# Designing a minibinder for ribosome-binding factor A

The target was ribosome-binding factor A from an Armatimonadota bacterium.

Target sequence: MTRRQERVSELIRSVMSDILLREARDPRFGFLTVTEVKISADLRDATIFVSVLGEHEQAEDALRALKGATGYIRCELAKRAGLRVVPVLNFRLDPSAEHSARVLELLEKIRREEQTESATSGSGSESSETAE

Starting binder: HPMSKAEARRALREMKKDIEKDYRKAKDPRLKKELKKFLRLIDEAEKDPRAGLKDMLKFWEQILEDPDLPPFDKMDLLTGLNRFGNLVVRMIQ

Co-folded model of the target and the binder:
């Protein structure tokens, strides 16, 4: 890979990392990370590999959300300068990633239980005024 | 072929060894601190996988909100937490 390819790949990974960290609480993206970026020799196509927590269907939803954000991502790439042509972005699951359907289901149950406990404490008992 | 509970425990122990190696190699004290937290999370999950998953969510949030940790280090830690979560759930009955 040429030095220009390496520099563009690093730039794309940096932009993706910033976006995913900034948008991490958006439920459409879930638990999404960027693991690798591969750029074509002509710098016109970039493949962005991602890791997702959960089953294949949740991963497909996260990829769909990324595809829907492609215009935004390409705009951020253009803003960071240095590119004559912003590459076409292709999002793929990292083939080495482990996936489990149960993990998202269990995490949602845990999160729901914490919200119920917090709401009960905050609204029902007025923040522990009734000690038991 | 779904991973068995025993295979998940072995994979988690191997992940711990990889993180221990990363901890010894890391020069940035901010990263070393987070790697040590990750090692403690793995130890917890080996004893109580459900508590491990609950604390993984807290750790995920702490990494996202850390003002000083470089973005690439955050991304690598969060990628590791994805693998952790996918392994640990298989250890729960």
């Amino acid at each position: 890979m040429t030095r220009r390819q390496e520099r563009v790949s690093e730039l794309i990974r940096s932009v993706m990392s910033d976006i995913l960290l900034r948008e991490a609480r958006d439920p459409r993206f879930g638990f999404l990370t960027v693991t690798e970026v591969k750029i074509s020799a002509d710098l016109r196509d970039a493949t962005i590999f991602v890791s997702v927590l959960g089953e294949h269907e949740q991963a497909e939803d996260a990829l769909r959300a990324l595809k829907g954000a492609t215009g935004y991502i390409r705009c951020e790439l253009a803003k960071r300068a240095g590119l004559r042509v912003v590459p076409v972005l292709n999002f793929r699951l990292d083939p080495s990633a482990e996936h489990s359907a149960r993990v998202l289901e269990l995490l949602e149950k845990i999160r729901r239980e914490e919200q119920t406990e917090s709401a009960t404490s905050g609204s029902g008992s007025e923040s522990s005024e009734t000690a038991e | 072929h779904p991973m068995s509970k025993a295979e998940a425990r072995r994979a988690l122990r191997e992940m711990k060894k990889d993180i221990e190696k990363d901890y010894r190699k890391a020069k940035d004290p901010r990263l070393k601190k987070e790697l040590k937290k990750f090692l403690r999370l793995i130890d917890e999950a080996e004893k109580d996988p459900r508590a491990g998953l609950k604390d993984m969510l807290k750790f995920w949030e702490q990494i996202l909100e850390d003002p000083d940790l470089p973005p690439f280090d955050k991304m690598d830690l969060l990628t590791g937490l994805n693998r952790f979560g996918n392994l640990v759930v298989r250890m729960i009955q």

Every structure and binding outcome described here was computed, and none was measured.

## Mutant 1

Given phenylalanine in place of the binder's Glu61, aspartate in place of Lys74 and leucine in place of Asn82, the model expected greatly diminished binding. In the starting design, Glu61 on helix 3 formed a salt bridge with target Arg25. On helix 4, Lys74 lay against target Leu21, and Asn82 hydrogen-bonded to target Ser51 and the Phe31 backbone. No reliable complex emerged, possibly because nonpolar side chains could not replace those polar links. The starting design remained the running best.

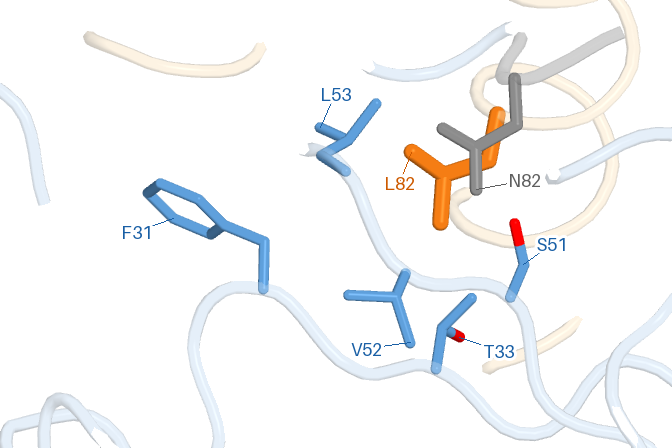
Leucine in place of binder Asn82 near target Phe31, Ser51 and Leu53, with the old side chain gray, the new one orange and target residues blue. The close-ups each come from a single predicted structure, whose polar contacts are dashed; only those that persist from model to model count as bonds in the text.

## Mutant 2

With phenylalanine in place of Glu61, glutamate in place of Leu64 and methionine in place of Asn86, predicted binding went down. Phe61 traded the salt bridge for contact with target Phe31. Glu64 lost leucine's nonpolar contact with target Ala24 and only grazed target Leu21. Met86 rested against target Leu53 and Glu98, without asparagine's hydrogen bond to the Glu98 backbone.

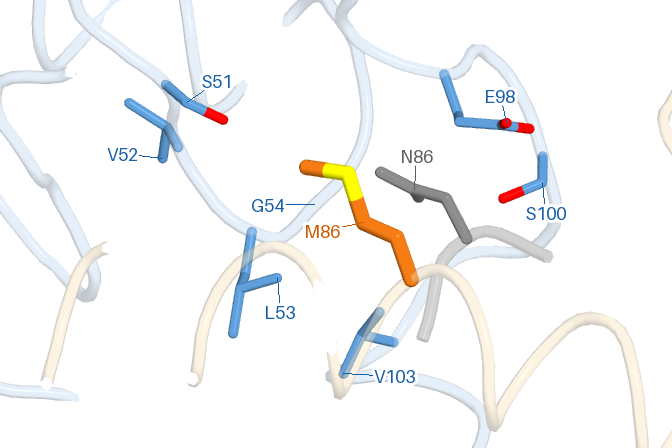
Methionine in place of binder Asn86, near target Leu53, Glu98 and Ser100.

## Mutant 3

Asparagine in place of Leu53, aspartate in place of Glu61 and glycine in place of Leu78 were together very harmful to predicted binding. The binder's Leu53 had covered target Leu106, a poor partner for a polar amide. Aspartate shortened the reach toward target Arg25, while glycine may have loosened helix 4. Without a credible complex, these explanations remained conjecture.

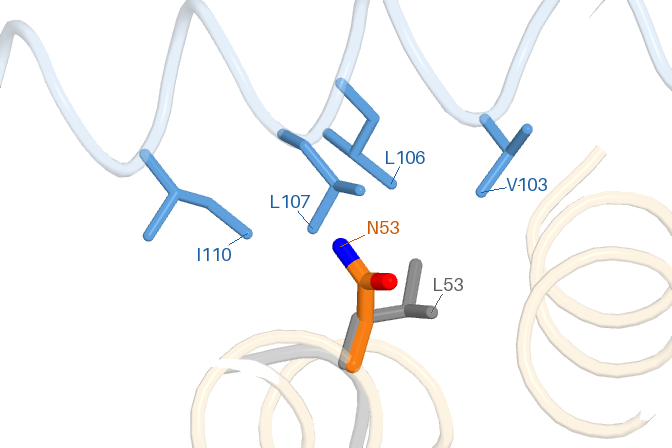
Asparagine in place of binder Leu53, overlaid on the earlier pose near target Leu106, Leu107 and Ile110.

## Mutant 4

Given tyrosine in place of Arg50, phenylalanine in place of Met75 and valine in place of Ile92, expected binding was much weaker. The model could not place this mutant with confidence. Tyrosine could not sustain Arg50's salt bridge with target Glu113. Flexible Met75 had fitted among target Ser17, Leu21, Thr33 and Val34, where a rigid ring might fit badly. Ile92, near the binder's end, had touched target Leu106.

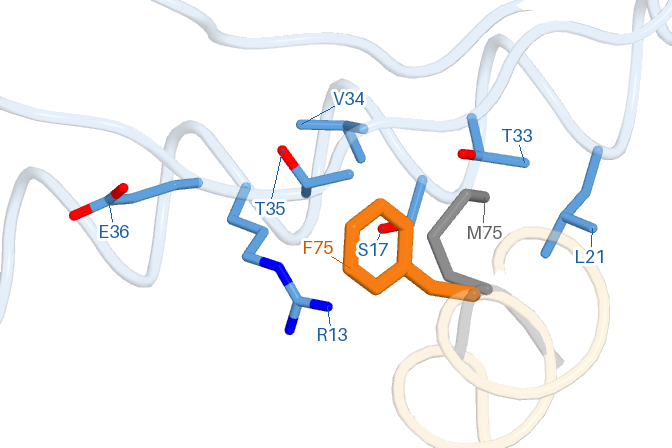
Phenylalanine in place of binder Met75, overlaid on the earlier pose near target Ser17, Leu21, Thr33 and Val34.

## Mutant 5

With methionine in place of Asn82 and glutamine in place of Arg90, modelled binding fell. Met82 lay along target Ser51, Val52 and Leu53 but lacked asparagine's hydrogen bonds. Gln90 still touched target His99, although it no longer bonded to its backbone. Binder Glu61 and Thr79 also lost polar links, suggesting that added nonpolar contact did not repay the losses.

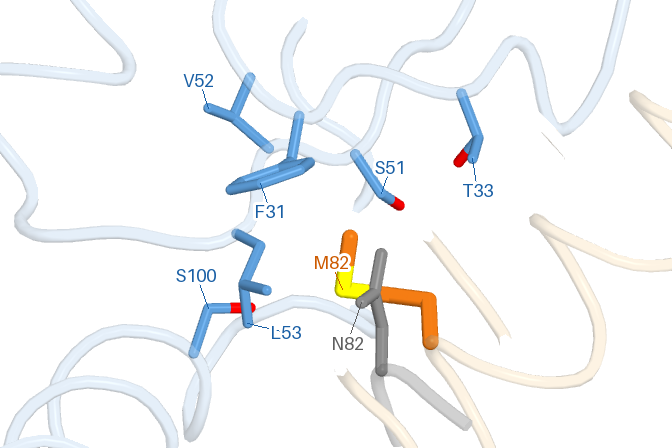
Methionine in place of binder Asn82, near target Phe31, Ser51, Val52 and Leu53.

## Mutant 6

Tyrosine in place of Arg50, isoleucine in place of Glu61 and arginine in place of Lys74 proved highly detrimental to computed binding. No dependable pose was found. Position 74 kept its charge, but the other changes removed salt-bridge partners of target Glu113 and Arg25, which plausibly helped to orient helix 3.

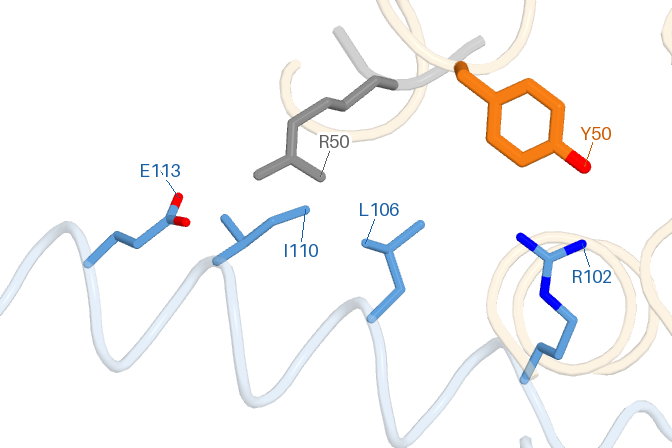
Tyrosine in place of binder Arg50, overlaid on the earlier pose near target Ile110 and Glu113.

## Mutant 7

Given methionine in place of Leu57 and valine in place of Met75, the model expected severely reduced binding. Leu57 had spanned target Phe31 and Leu107, and Met75 had reached both a target helix and a strand. Both replacements were hydrophobic, yet the pose became uncertain. Shape probably mattered, since valine is short, branched and less suited to a helix.

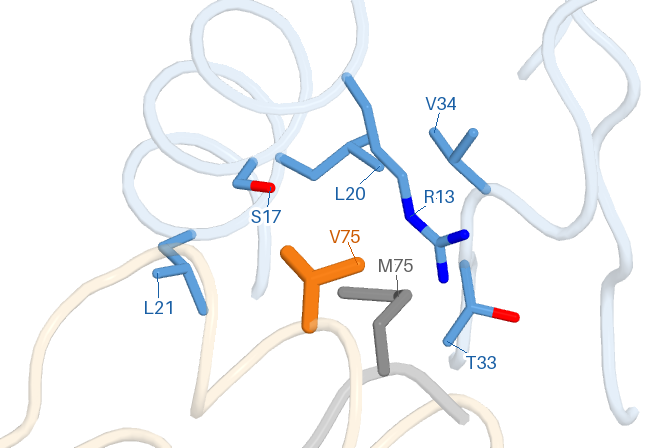
Valine in place of binder Met75, near target Ser17, Leu21, Thr33 and Val34.

## Mutant 8

With asparagine in place of Leu64 and histidine in place of Asn86, predicted binding dropped sharply. Asparagine put a polar group where leucine had met target Ala24, and histidine introduced a ring beside target Glu98 and His99. The model gave no trustworthy arrangement from which to judge either change.

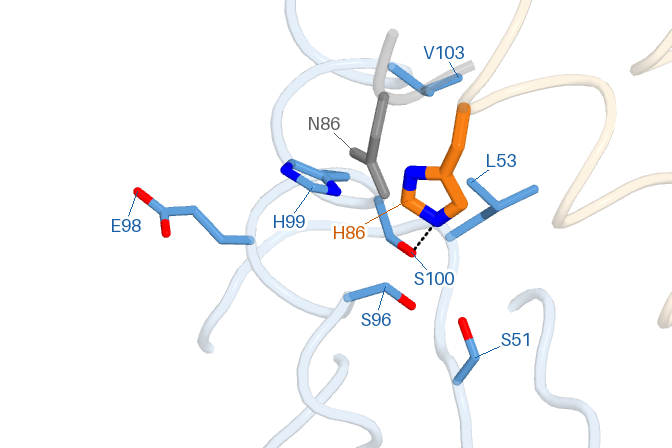
Histidine in place of binder Asn86, near target Glu98, His99 and Ser100.

## Mutant 9

Serine in place of Met75 and valine in place of Asp76 did great harm to expected binding. No convincing complex remained. Serine was probably too small and polar to cover target Leu21 and Val34, and valine removed the charge that had paired with target Arg13.

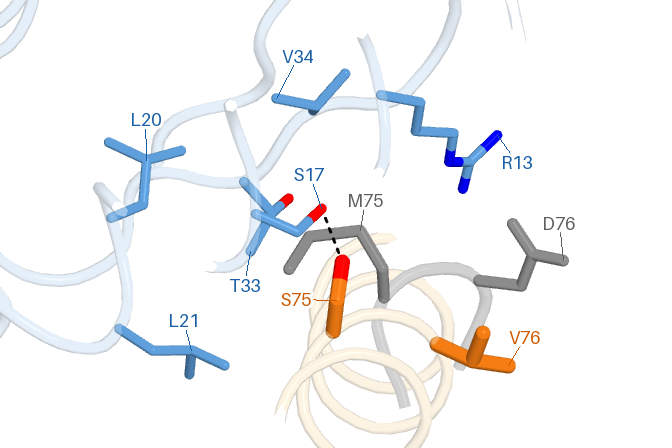
Serine in place of binder Met75 and valine in place of Asp76, near target Arg13, Leu21 and Val34.

## Mutant 10

Given tryptophan in place of Met56 and leucine in place of Gly85, the model expected diminished binding. Trp56 kept methionine's contact with target Leu107 and added target Phe31 and Leu53. Leu85 pressed against target Val103 and Leu107, where glycine had made little contact. However, binder Lys54 lost target Ile110, Leu57 lost target Leu107, and Glu61 lost its salt bridge. The extra bulk may have displaced helix 3.

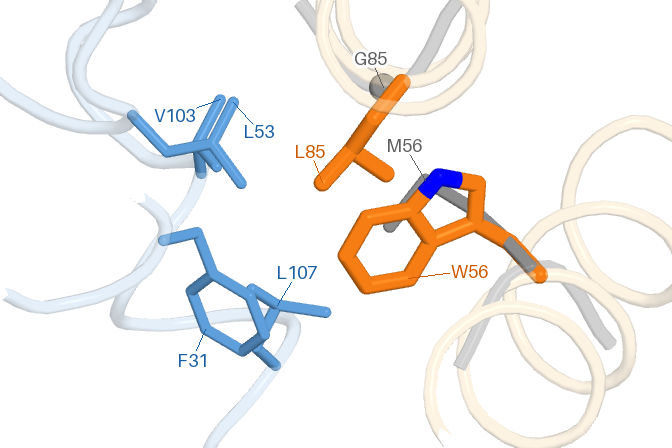
Tryptophan in place of binder Met56 and leucine in place of Gly85, near target Phe31, Val103 and Leu107.

## Mutant 11

With serine in place of His1 and alanine in place of Val89, predicted binding went up. Neither residue at position 1 made steady contact with the target. Val89 had touched target Arg102, Val103 and Leu106, whereas alanine touched only Val103, and binder Asn86 gained a hydrogen bond to the target Gly54 backbone. A smaller, helix-favoring residue may have let helix 4 settle better. This mutant became the running best, carrying both changes forward.

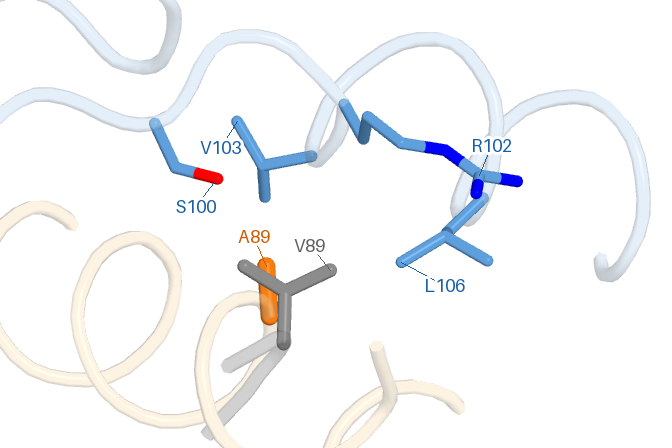
Alanine in place of binder Val89, near target Arg102, Val103 and Leu106.

## Mutant 12

Arginine in place of Trp60, isoleucine in place of Asn86 and valine in place of Ala89 were harmful to modelled binding. Arg60 still met target Phe31 and added a hydrogen bond to the target Gly30 backbone, but offered no aromatic ring. Ile86 exchanged asparagine's backbone hydrogen bonds for contact with target Leu53 and Glu98. Val89 regained target Leu106, while binder Ile92 lost it and Asn82 and Arg90 lost hydrogen bonds. The result was consistent with a preference for alanine at 89, without isolating it.

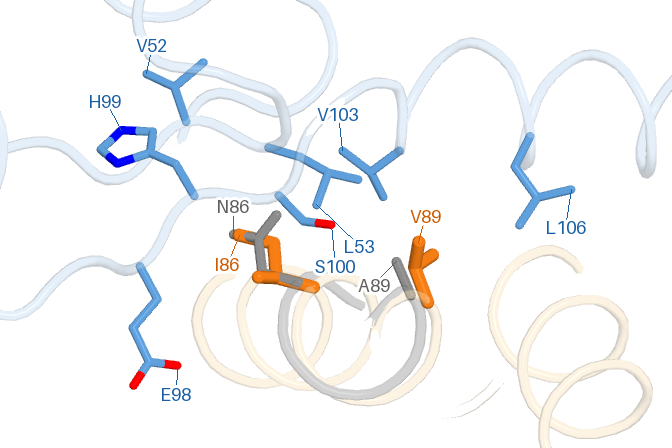
Isoleucine in place of binder Asn86 and valine in place of Ala89, near target Glu98, Val103 and Leu106.

## Mutant 13

Given arginine in place of Lys58, serine in place of Pro71 and valine in place of Phe72, the model expected improved binding. Arg58 preserved the salt bridge with target Glu114. Proline had only brushed the target, whereas Ser71 lay against target Ser17 and Asp18 and hydrogen-bonded to the latter. Val72 kept contact with target Ser14 but released Arg13, and binder Met75 now also reached target Leu20. Smaller residues may have suited this polar stretch of target helix. All three changes passed into the new running best.

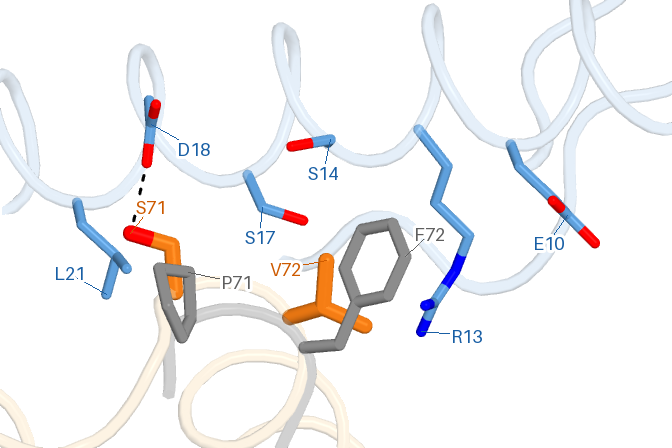
Valine in place of binder Phe72 and serine in place of Pro71, near target Ser14, Ser17 and Asp18.

## Mutant 14

With arginine in place of Lys54, alanine in place of Gly85 and isoleucine in place of Asn86, predicted binding stayed about level. Arg54 retained contact with target Ile110 and Glu114, and Ala85, like glycine, only skimmed the surface. Ile86 gave up hydrogen bonds to the backbone of target Glu98 and Ser100 and leaned on target Leu53 and Glu98. Those bonds therefore seemed dispensable, at least in this combination. The running best was retained.

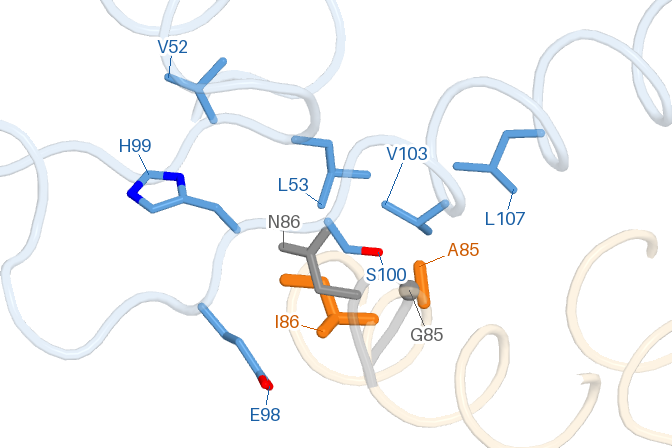
Isoleucine in place of binder Asn86 and alanine in place of Gly85, near target Leu53, Glu98 and Val103.

## Mutant 15

Serine in place of Val72, aspartate in place of Lys74 and lysine in place of Leu87 badly damaged computed binding. These helix 4 positions had touched target Ser14, Leu21 and Glu98, respectively. The complex could no longer be modelled reliably. One possible cause was that aspartate lacked lysine's long hydrocarbon stem for covering target Leu21.

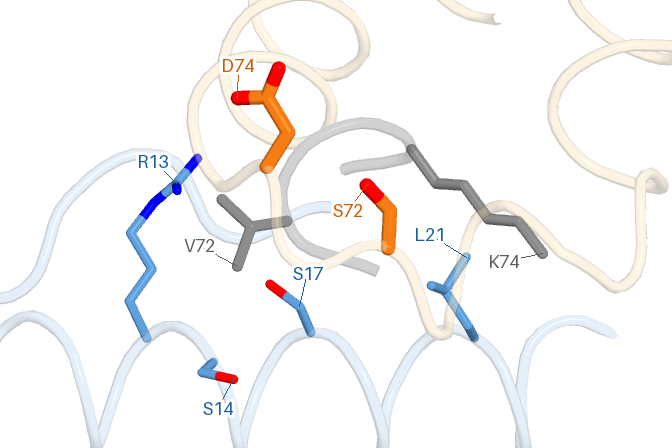
Serine in place of binder Val72 and aspartate in place of Lys74, overlaid on the earlier pose near target Ser14 and Leu21.

## Mutant 16

Given isoleucine in place of Glu65 and glutamine in place of Asp76, expected binding was far poorer. The salt bridges from these positions to target Arg25 and Arg13 both disappeared. Ile65 scarcely reached Arg25, and Gln76 found no steady partner. New hydrogen bonds from binder Thr79 and Asn82 apparently could not compensate, suggesting that one or both charges mattered.

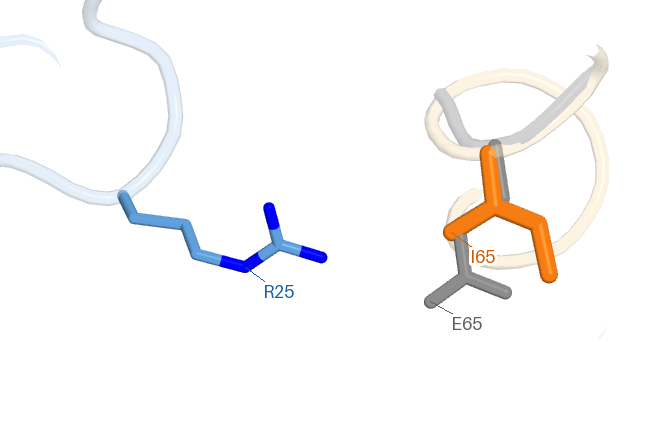
Isoleucine in place of binder Glu65, near target Arg25.

## Mutant 17

With tyrosine in place of Ser71, methionine in place of Lys74 and threonine in place of Asn82, modelled binding fell steeply. Tyr71 gained contact with target Leu21 but lost the hydrogen bond to target Asp18. Met74 covered target Leu21 as lysine had. Thr82 touched target Ser51, Val52 and Leu53, yet lacked asparagine's bonds to target Phe31 and Ser51. Contact alone seemed a poor substitute for these bonds.

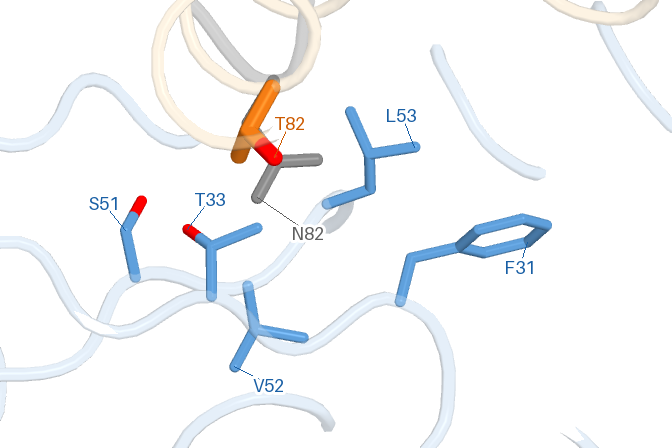
Threonine in place of binder Asn82, near target Phe31, Ser51 and Leu53.

## Mutant 18

Phenylalanine in place of Trp60 and alanine in place of Ser71 were strongly unfavorable for predicted binding. Phe60 still met target Phe31 and added target Leu53, while Ala71 touched target Asp18 without a hydroxyl to bond to it. Binder Leu57 lost target Phe31, and Asn82 lost its bond to target Ser51. Small changes thus appeared to unsettle their neighbors.

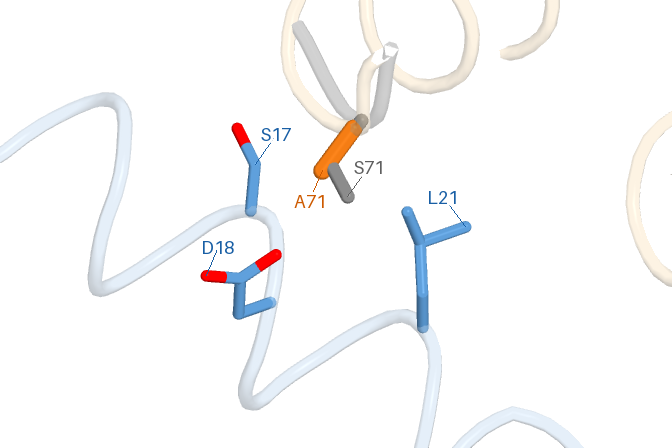
Alanine in place of binder Ser71, near target Ser17, Asp18 and Leu21.

## What the predictions favored

Mutant 13 was the best design overall, with a confidently modelled interface and far better predicted binding than the start. It carried Ser1, Arg58, Ser71, Val72 and Ala89.

Final binder: SPMSKAEARRALREMKKDIEKDYRKAKDPRLKKELKKFLRLIDEAEKDPRAGLKDMLRFWEQILEDPDLPSVDKMDLLTGLNRFGNLVARMIQ

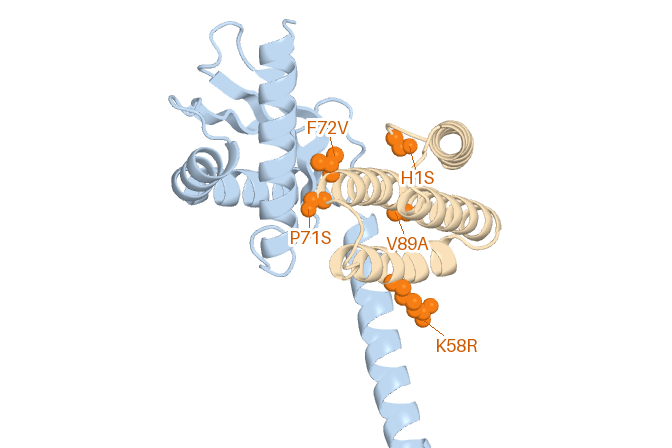
The final complex, with the target pale blue, the binder pale orange and side chains that differ from the start as orange spheres.

Because changes always came in groups, preferences at single positions were inferences. On helix 3, the predictions favored nonpolar Leu53, Met56, Leu57, Trp60 and Leu64 over a target surface formed by Ala24, Phe31, Leu106 and Leu107. Around this core they favored complementary charges: acidic binder residues at 61, 65 and 76 for target Arg25 and Arg13, and basic ones at 50 and 58 for target Glu113 and Glu114.

On helix 4, they favored long, flexible Met75 between the target's helix and strand, with Lys74 beside target Leu21. Ser71, Thr79 and Asn82 supplied hydrogen bonds to target Asp18, Thr33, Ser51 and the Phe31 backbone. Compact residues suited binder positions 72 and 89, while 86 tolerated isoleucine in one combination.

The predictions argued against removing the salt bridges, replacing Met75, trading the hydrogen bonds of Ser71 or Asn82 for mere contact, and adding bulk at binder positions 56 and 85 together.